The starting design was a 70-residue minibinder of three helices, modeled against the bacterial cell division protein ZapA. Its first and third helices lay against a helical surface of the target, and the third also reached a neighboring strand.

Target sequence: MAASRNYTEVIIDGKVFTLSGFESEEYLQKVSNYLNHKIAECSENESYKKQSSDTKSILLALNIADDYFKAKEQGTSLEIDMESKDKEMYDLKHELISAQIKLENADRAMEKMKEENQELQMKIVQLETEMKNHRKN

Starting design: SGAEFMAQLQALFSMTLEQQIARTQQMIEDLEEELEEAEGDESRREDLKQMILIVEVLKQILEYRWARNN

Co-folded model of the target and the binder:
Amino acid sequence: MAASRNYTEVIIDGKVFTLSGFESEEYLQKVSNYLNHKIAECSENESYKKQSSDTKSILLALNIADDYFKAKEQGTSLEIDMESKDKEMYDLKHELISAQIKLENADRAMEKMKEENQELQMKIVQLETEMKNHRKN
Amino acid sequence: SGAEFMAQLQALFSMTLEQQIARTQQMIEDLEEELEEAEGDESRREDLKQMILIVEVLKQILEYRWARNN
């Protein structure tokens, strides 16, 4: 089924227009609100205020297009940055796990050495005692 | 492209109101053709839809002005 165009009445600069598009009525109303806000912003500029009505309309379109492409460029740049940081986090997580495993192994080895040292110390004491007892006899 | 679209809008400044209306209509037709050819490229399709909306709003404003003057 081919998509049909939606027709919505909106108010732009105090005048009623019928906008058409493939978007919902709600979206087209948001667009009209954005346009009215942008018109107010542009009207604060003395260079804009000097222009004919036709020129103002073209300048408005240029400003909106500029805003859109700049925002899209920023969004794309942020997506690239996010992907890069996700990769860095993935790599760091693996490095952390590897370091944790090495630390656990080192701790186990140290504890085993402590146990062996204690056992050897006890054996030394035992042998020293046996040597003293053998000499007496 | 965004730069090409901006240049097309800037070219309107040197035209009469009647020429501007005709040119914006031609721009819409060209953009709609590009939109049909961009199947599968969602980013380009989104750009094209926004460009079409901008030019359609502009054309309607220009047509409103024409009707008032004639």

On the binder's first helix, Phe5, Met6, Leu9, Gln10, Leu12 and Phe13 covered a largely nonpolar patch around the target's Ile58, Leu62 and Ala65. The third helix supplied a hydrophobic stripe from Met51 to Tyr64, bordered by salt bridges to the target's Arg5, Asp54 and Lys72.

Nothing was measured: all structures and outcomes here are computed predictions. Each step was compared with the reference, meaning the best design up to that point.

## Step 1: Position 57

The modeled complex suggested that leucine in place of Val57 greatly loosened binding relative to the starting design. Valine, on the binder's third helix, had rested against the target's strand residue Leu19. The variant could not be placed reliably, so crowding by the longer side chain was only a possible explanation. Valine stayed.

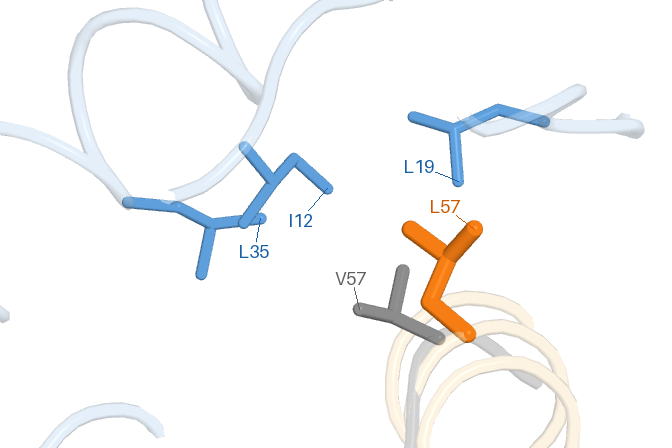
Leucine (orange) in place of Val57 (gray), overlaid on the reference pose, with target residues Ile12, Leu19 and Leu35 in blue. In every panel, a dashed line is a polar contact in that particular model; only those that persist from model to model count as bonds in the text.

## Step 2: Positions 10 and 64

With isoleucine in place of Gln10 and lysine in place of Tyr64, the binder was predicted to bind less avidly. Glutamine had touched the target's Leu62, and tyrosine its Lys15 and Phe17. No dependable pose emerged, and the pair was dropped. Trading an aromatic ring for a positive charge beside a target lysine may have hurt, but neither substitution was tested alone.

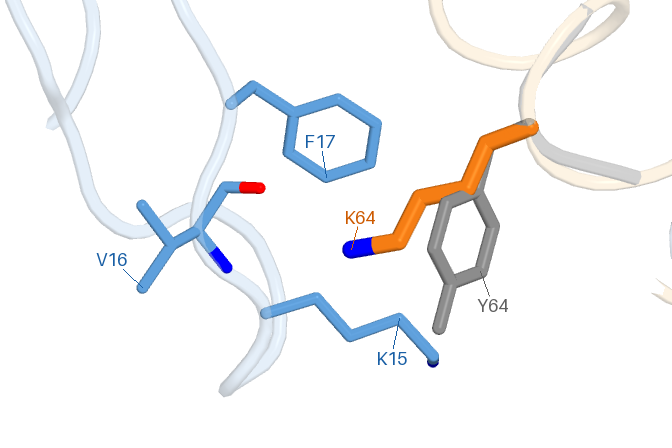
Lysine in place of Tyr64, overlaid on the reference pose beside target Lys15, Val16 and Phe17.

## Step 3: Position 9

Given valine in place of Leu9, predicted binding dropped. Leucine had reached from the first helix to the target's Ala61 and Leu62. Valine is shorter and less suited to a helix, and either property could have mattered, although the variant's placement was too uncertain to tell. The reference kept leucine.

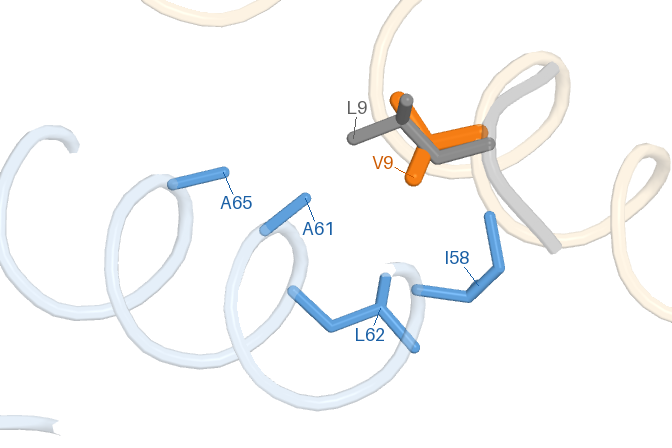
Valine in place of Leu9, with target Ile58, Ala61, Leu62 and Ala65.

## Step 4: Positions 51 and 56

Modeling indicated that leucine in place of Met51, together with glutamine in place of Glu56, loosened binding sharply. Methionine had lain against the target's Phe69, while glutamate had paired with its Arg5. The variant found no convincing pose and was set aside. A poorer fit to the ring, the missing charge, or both could have been responsible.

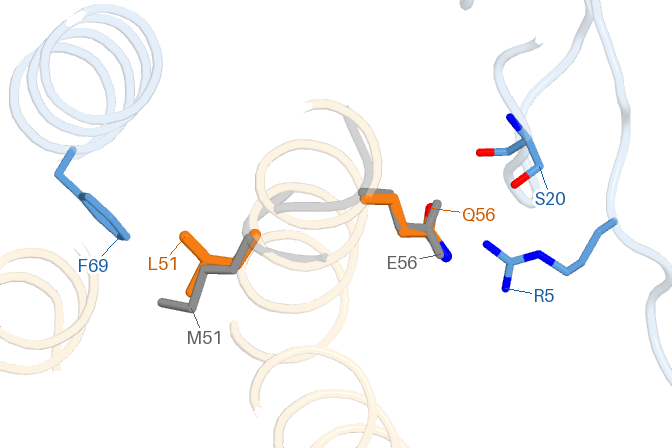
Leucine in place of Met51 and glutamine in place of Glu56, overlaid on the reference pose near target Arg5, Ser20 and Phe69.

## Step 5: Position 61

With methionine in place of Ile61, the binder was expected to bind far more avidly. Isoleucine had contacted the target's Phe17, whereas methionine also reached its Ser57 and Leu60. The long, flexible side chain apparently filled the space between the target's strand and helix.

Elsewhere, binder Phe5 gained contact with target Phe69 and binder Ile52 with target Phe22, while binder Arg65 lost its salt bridge to target Asp54. This variant became the reference.

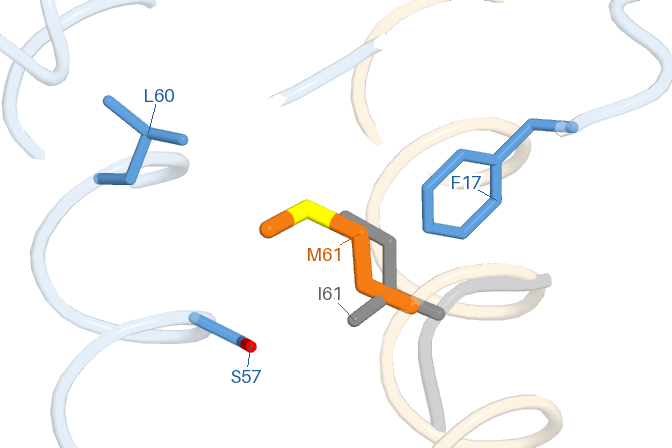
Methionine in place of Ile61, with target Phe17, Ser57 and Leu60.

## Step 6: Positions 50 and 65

Computed binding rose with valine in place of Gln50 and valine in place of Arg65. Position 50 gave up a hydrogen bond to the target's Tyr27 but stayed against its Tyr68, and position 65 still touched its Ser53. Binder Phe5 and Tyr64 lost contact with target Phe69 and Phe17, respectively. These contacts did not explain the gain, and both substitutions were carried forward without separate credit.

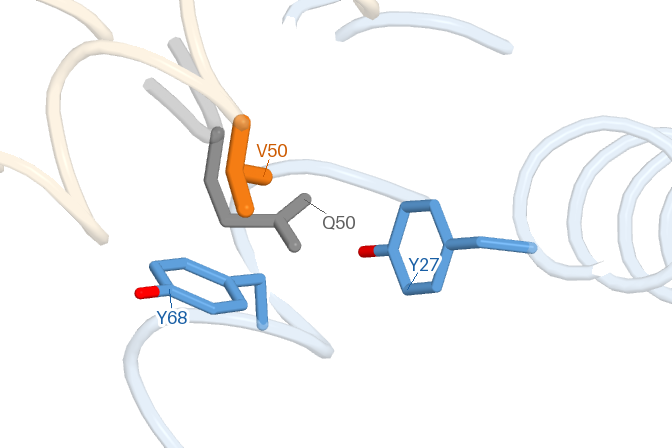
Valine in place of Gln50, with target Tyr27 and Tyr68.

## Step 7: Positions 43 and 58

The modeled complex pointed to looser binding with glutamate in place of Ser43 and phenylalanine in place of Leu58. At the target's Lys72, a salt bridge replaced serine's hydrogen bond and binder Asp47 gained packing, but binder Glu46 lost its own bridge. Phenylalanine met the same target residues as leucine: Ser57, Ile58 and Ala61. The pair may simply have exchanged salt bridges while adding awkward bulk, and it was not kept.

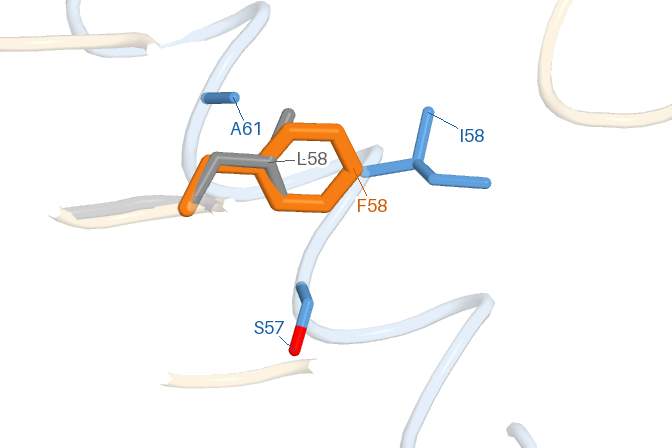
Phenylalanine in place of Leu58, with target Ser57, Ile58 and Ala61.

## Step 8: Positions 9 and 49

With threonine in place of Leu9 and histidine in place of Lys49, the binder was predicted to bind much less avidly. Leucine had covered the target's Ala61 and Leu62, and lysine had leaned on its loop residue Phe22. The variant lacked a trustworthy pose and was discarded. The result agreed with step 3 in disfavoring a short, beta-branched residue at position 9, though histidine may have contributed.

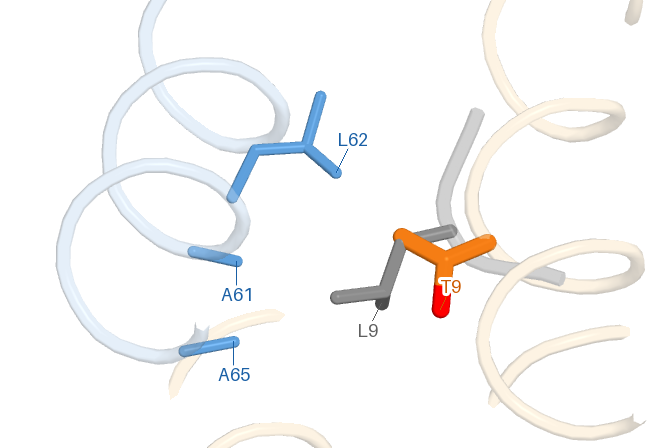
Threonine in place of Leu9, overlaid on the reference pose beside target Ala61, Leu62 and Ala65.

## Step 9: Position 12

Given tyrosine in place of Leu12, predicted binding fell steeply. This first-helix leucine had made a nonpolar contact with the target's Ile58. The new arrangement remained unresolved, but a large ring tipped with a hydroxyl plausibly fitted poorly there. Leucine was retained.

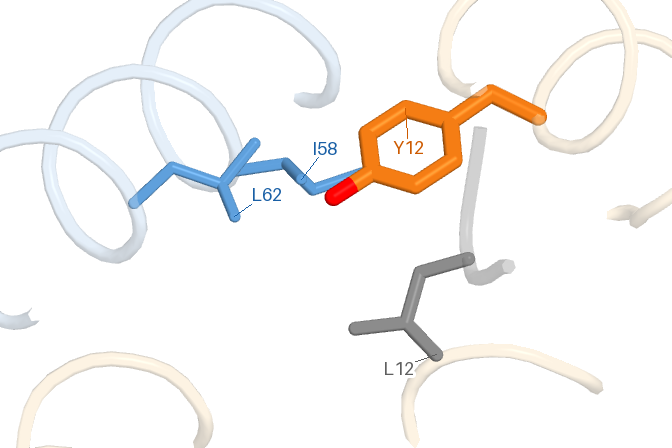
Tyrosine in place of Leu12, overlaid on the reference pose near target Ile58 and Leu62.

## Step 10: Position 35

Modeling suggested that tyrosine in place of the binder's Leu35 left binding essentially unchanged. Both side chains reached from the second helix to the target's Phe22, whose loop seemed to leave room for a ring. Binder Lys49 gained a salt bridge to target Glu23, and binder Tyr64 regained target Phe17, while binder Glu46 lost its bridge to target Lys72. The reference stood.

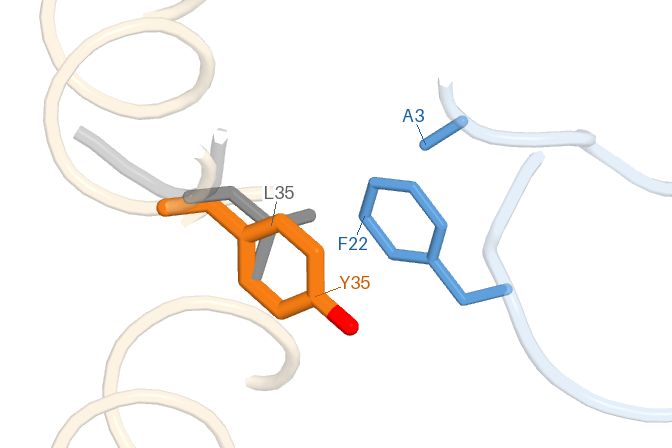
Tyrosine in place of binder Leu35, with target Ala3 and Phe22.

## Step 11: Positions 2 and 65

With alanine in place of Gly2 and glutamine in place of Val65, the binder was expected to bind much as before. Alanine settled against the target's Phe69, which glycine had only grazed, and glutamine added a hydrogen bond to the existing contact with target Ser53. Such peripheral contacts may have been worth little, since exposed polar groups already bond with water. Neither substitution was adopted.

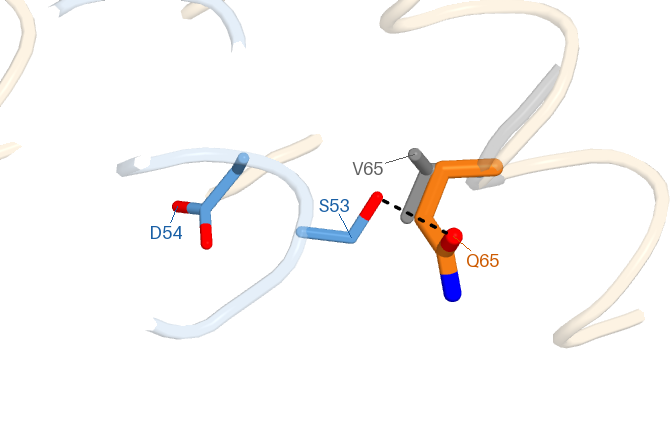
Glutamine in place of Val65, with target Ser53 and Asp54.

## Step 12: Positions 20 and 58

Computed binding dropped heavily with tyrosine in place of Gln20 and aspartate in place of Leu58. Glutamine had only brushed the target's Asp54 and Ile58, whereas leucine had sat against its Ser57, Ile58 and Ala61. Burying a charge on that mostly nonpolar surface was the likelier cause, although the paired change and the lack of a reliable pose left this unproven. Both were rejected.

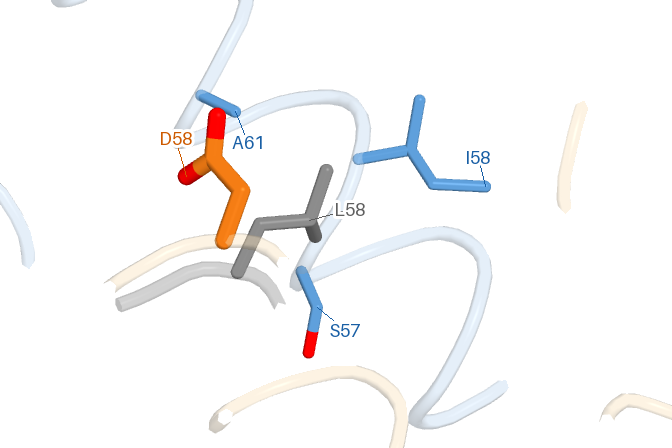
Aspartate in place of Leu58, overlaid on the reference pose beside target Ser57, Ile58 and Ala61.

## Step 13: Position 68

The modeled complex suggested that aspartate in place of Arg68 tightened binding. Arginine, near the end of the third helix, had held no lasting contact with the target. Aspartate formed a salt bridge with the target's Lys15, so the charge reversal plausibly turned repulsion into attraction.

One helical turn away, binder Tyr64 gained packing against target Val16 and Phe17, plus a hydrogen bond to that valine's backbone. The variant became the reference.

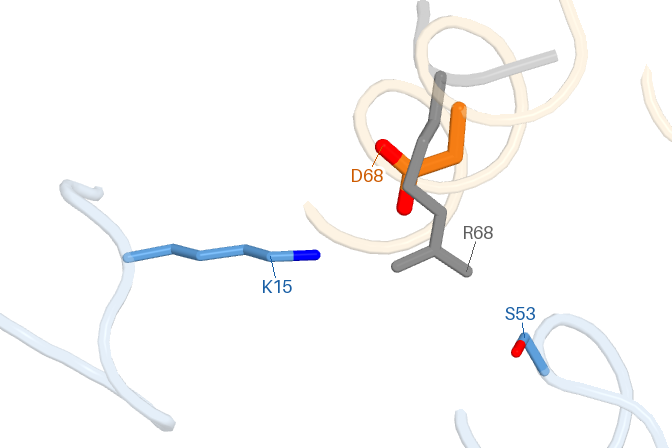
Aspartate in place of Arg68, with target Lys15 and Ser53.

## Step 14: Position 6

With lysine in place of Met6, the binder was predicted to bind about as avidly as the reference. Lysine kept methionine's contacts with the target's Leu62 and Asp66 and formed a salt bridge to the latter, but lost target Ala65. Binder Asp47 also gained contact with target Phe69. The gains may have merely offset the lost packing, and methionine stayed.

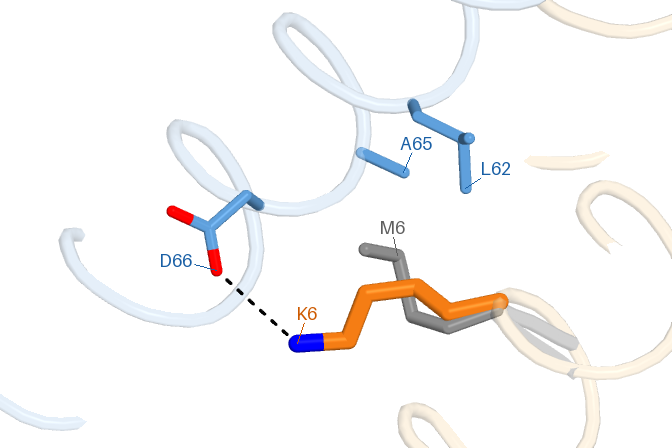
Lysine in place of Met6, with target Leu62, Ala65 and Asp66.

## Step 15: Positions 32 and 56

Given glutamine in place of Glu32 and histidine in place of Glu56, computed binding stayed roughly level. Both salt bridges to the target's Arg5 disappeared. Position 56 traded a hydrogen bond to target Ser20 for one to the backbone of target Thr18, and binder Glu46 regained its bridge to target Lys72.

The pair was not kept, but it implied that pairing with the target's Arg5 was replaceable. That cast suspicion, without proof, on the loss of binder Met51 in step 4.

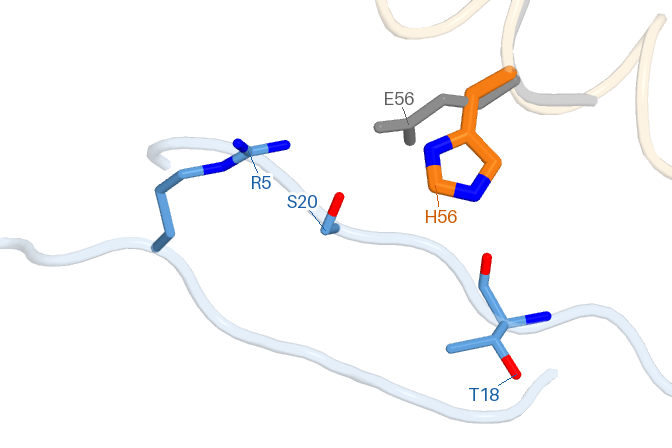
Histidine in place of Glu56, with target Arg5, Thr18 and Ser20.

## Step 16: Position 13

Modeling indicated that leucine in place of Phe13 made little difference to binding. Leucine kept contact with the target's Thr55 and Ile58 but no longer reached its Leu59 and Leu62, while binder Gln20 gained packing against target Ile58. A smaller hydrophobic side chain appeared sufficient, though the reference retained phenylalanine.

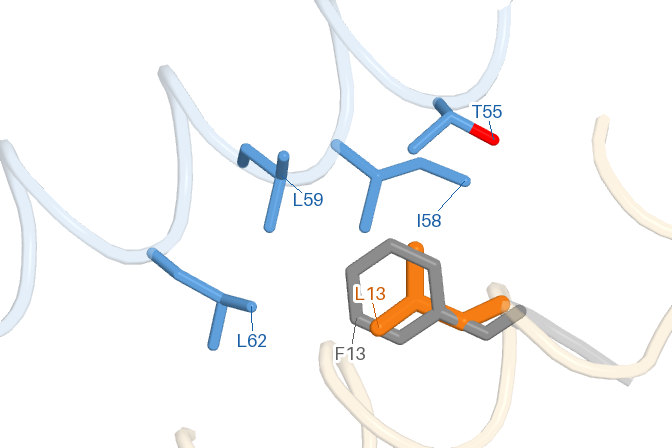
Leucine in place of Phe13, with target Thr55, Ile58, Leu59 and Leu62.

## What the predictions favored

The best design was the variant from step 13, predicted to bind far better than the start and modeled with a confident interface. It carried valine in place of Gln50, methionine in place of Ile61, valine in place of Arg65 and aspartate in place of Arg68.

Final design: SGAEFMAQLQALFSMTLEQQIARTQQMIEDLEEELEEAEGDESRREDLKVMILIVEVLKQMLEYVWADNN

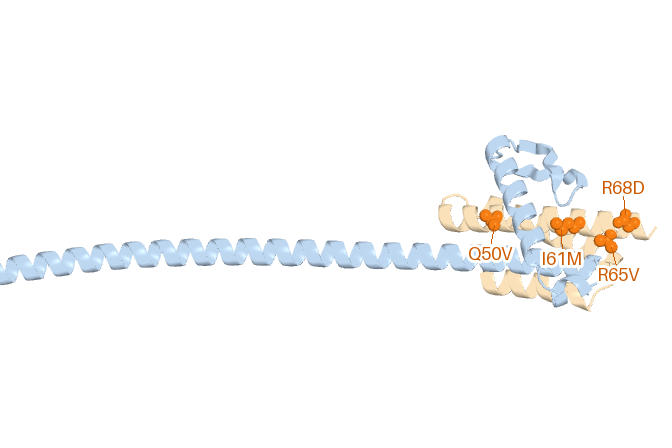
The whole final complex, with the target in pale blue, the binder in pale orange and the side chains that differ from the start as orange spheres.

The predictions favored a closely fitted aliphatic center on the binder: leucine at positions 9 and 12, and probably 58, against the target's helix, with compact valine at 57 and flexible methionine at 61 spanning strand and helix. Near the target's Lys15, they favored an acidic residue at binder position 68. Paired substitutions gave less direct support for methionine at 51, tyrosine at 64 and valines at 50 and 65.

Binder positions 2, 6, 13, 32, 35, 56 and 65 each accepted an alternative with little predicted effect, so an added hydrogen bond or salt bridge was no guarantee of improvement. The changes to avoid lay mainly in the center: short, beta-branched residues at 9, extra bulk at 12 or 57 and, on paired evidence only, a ring or a negative charge at 58.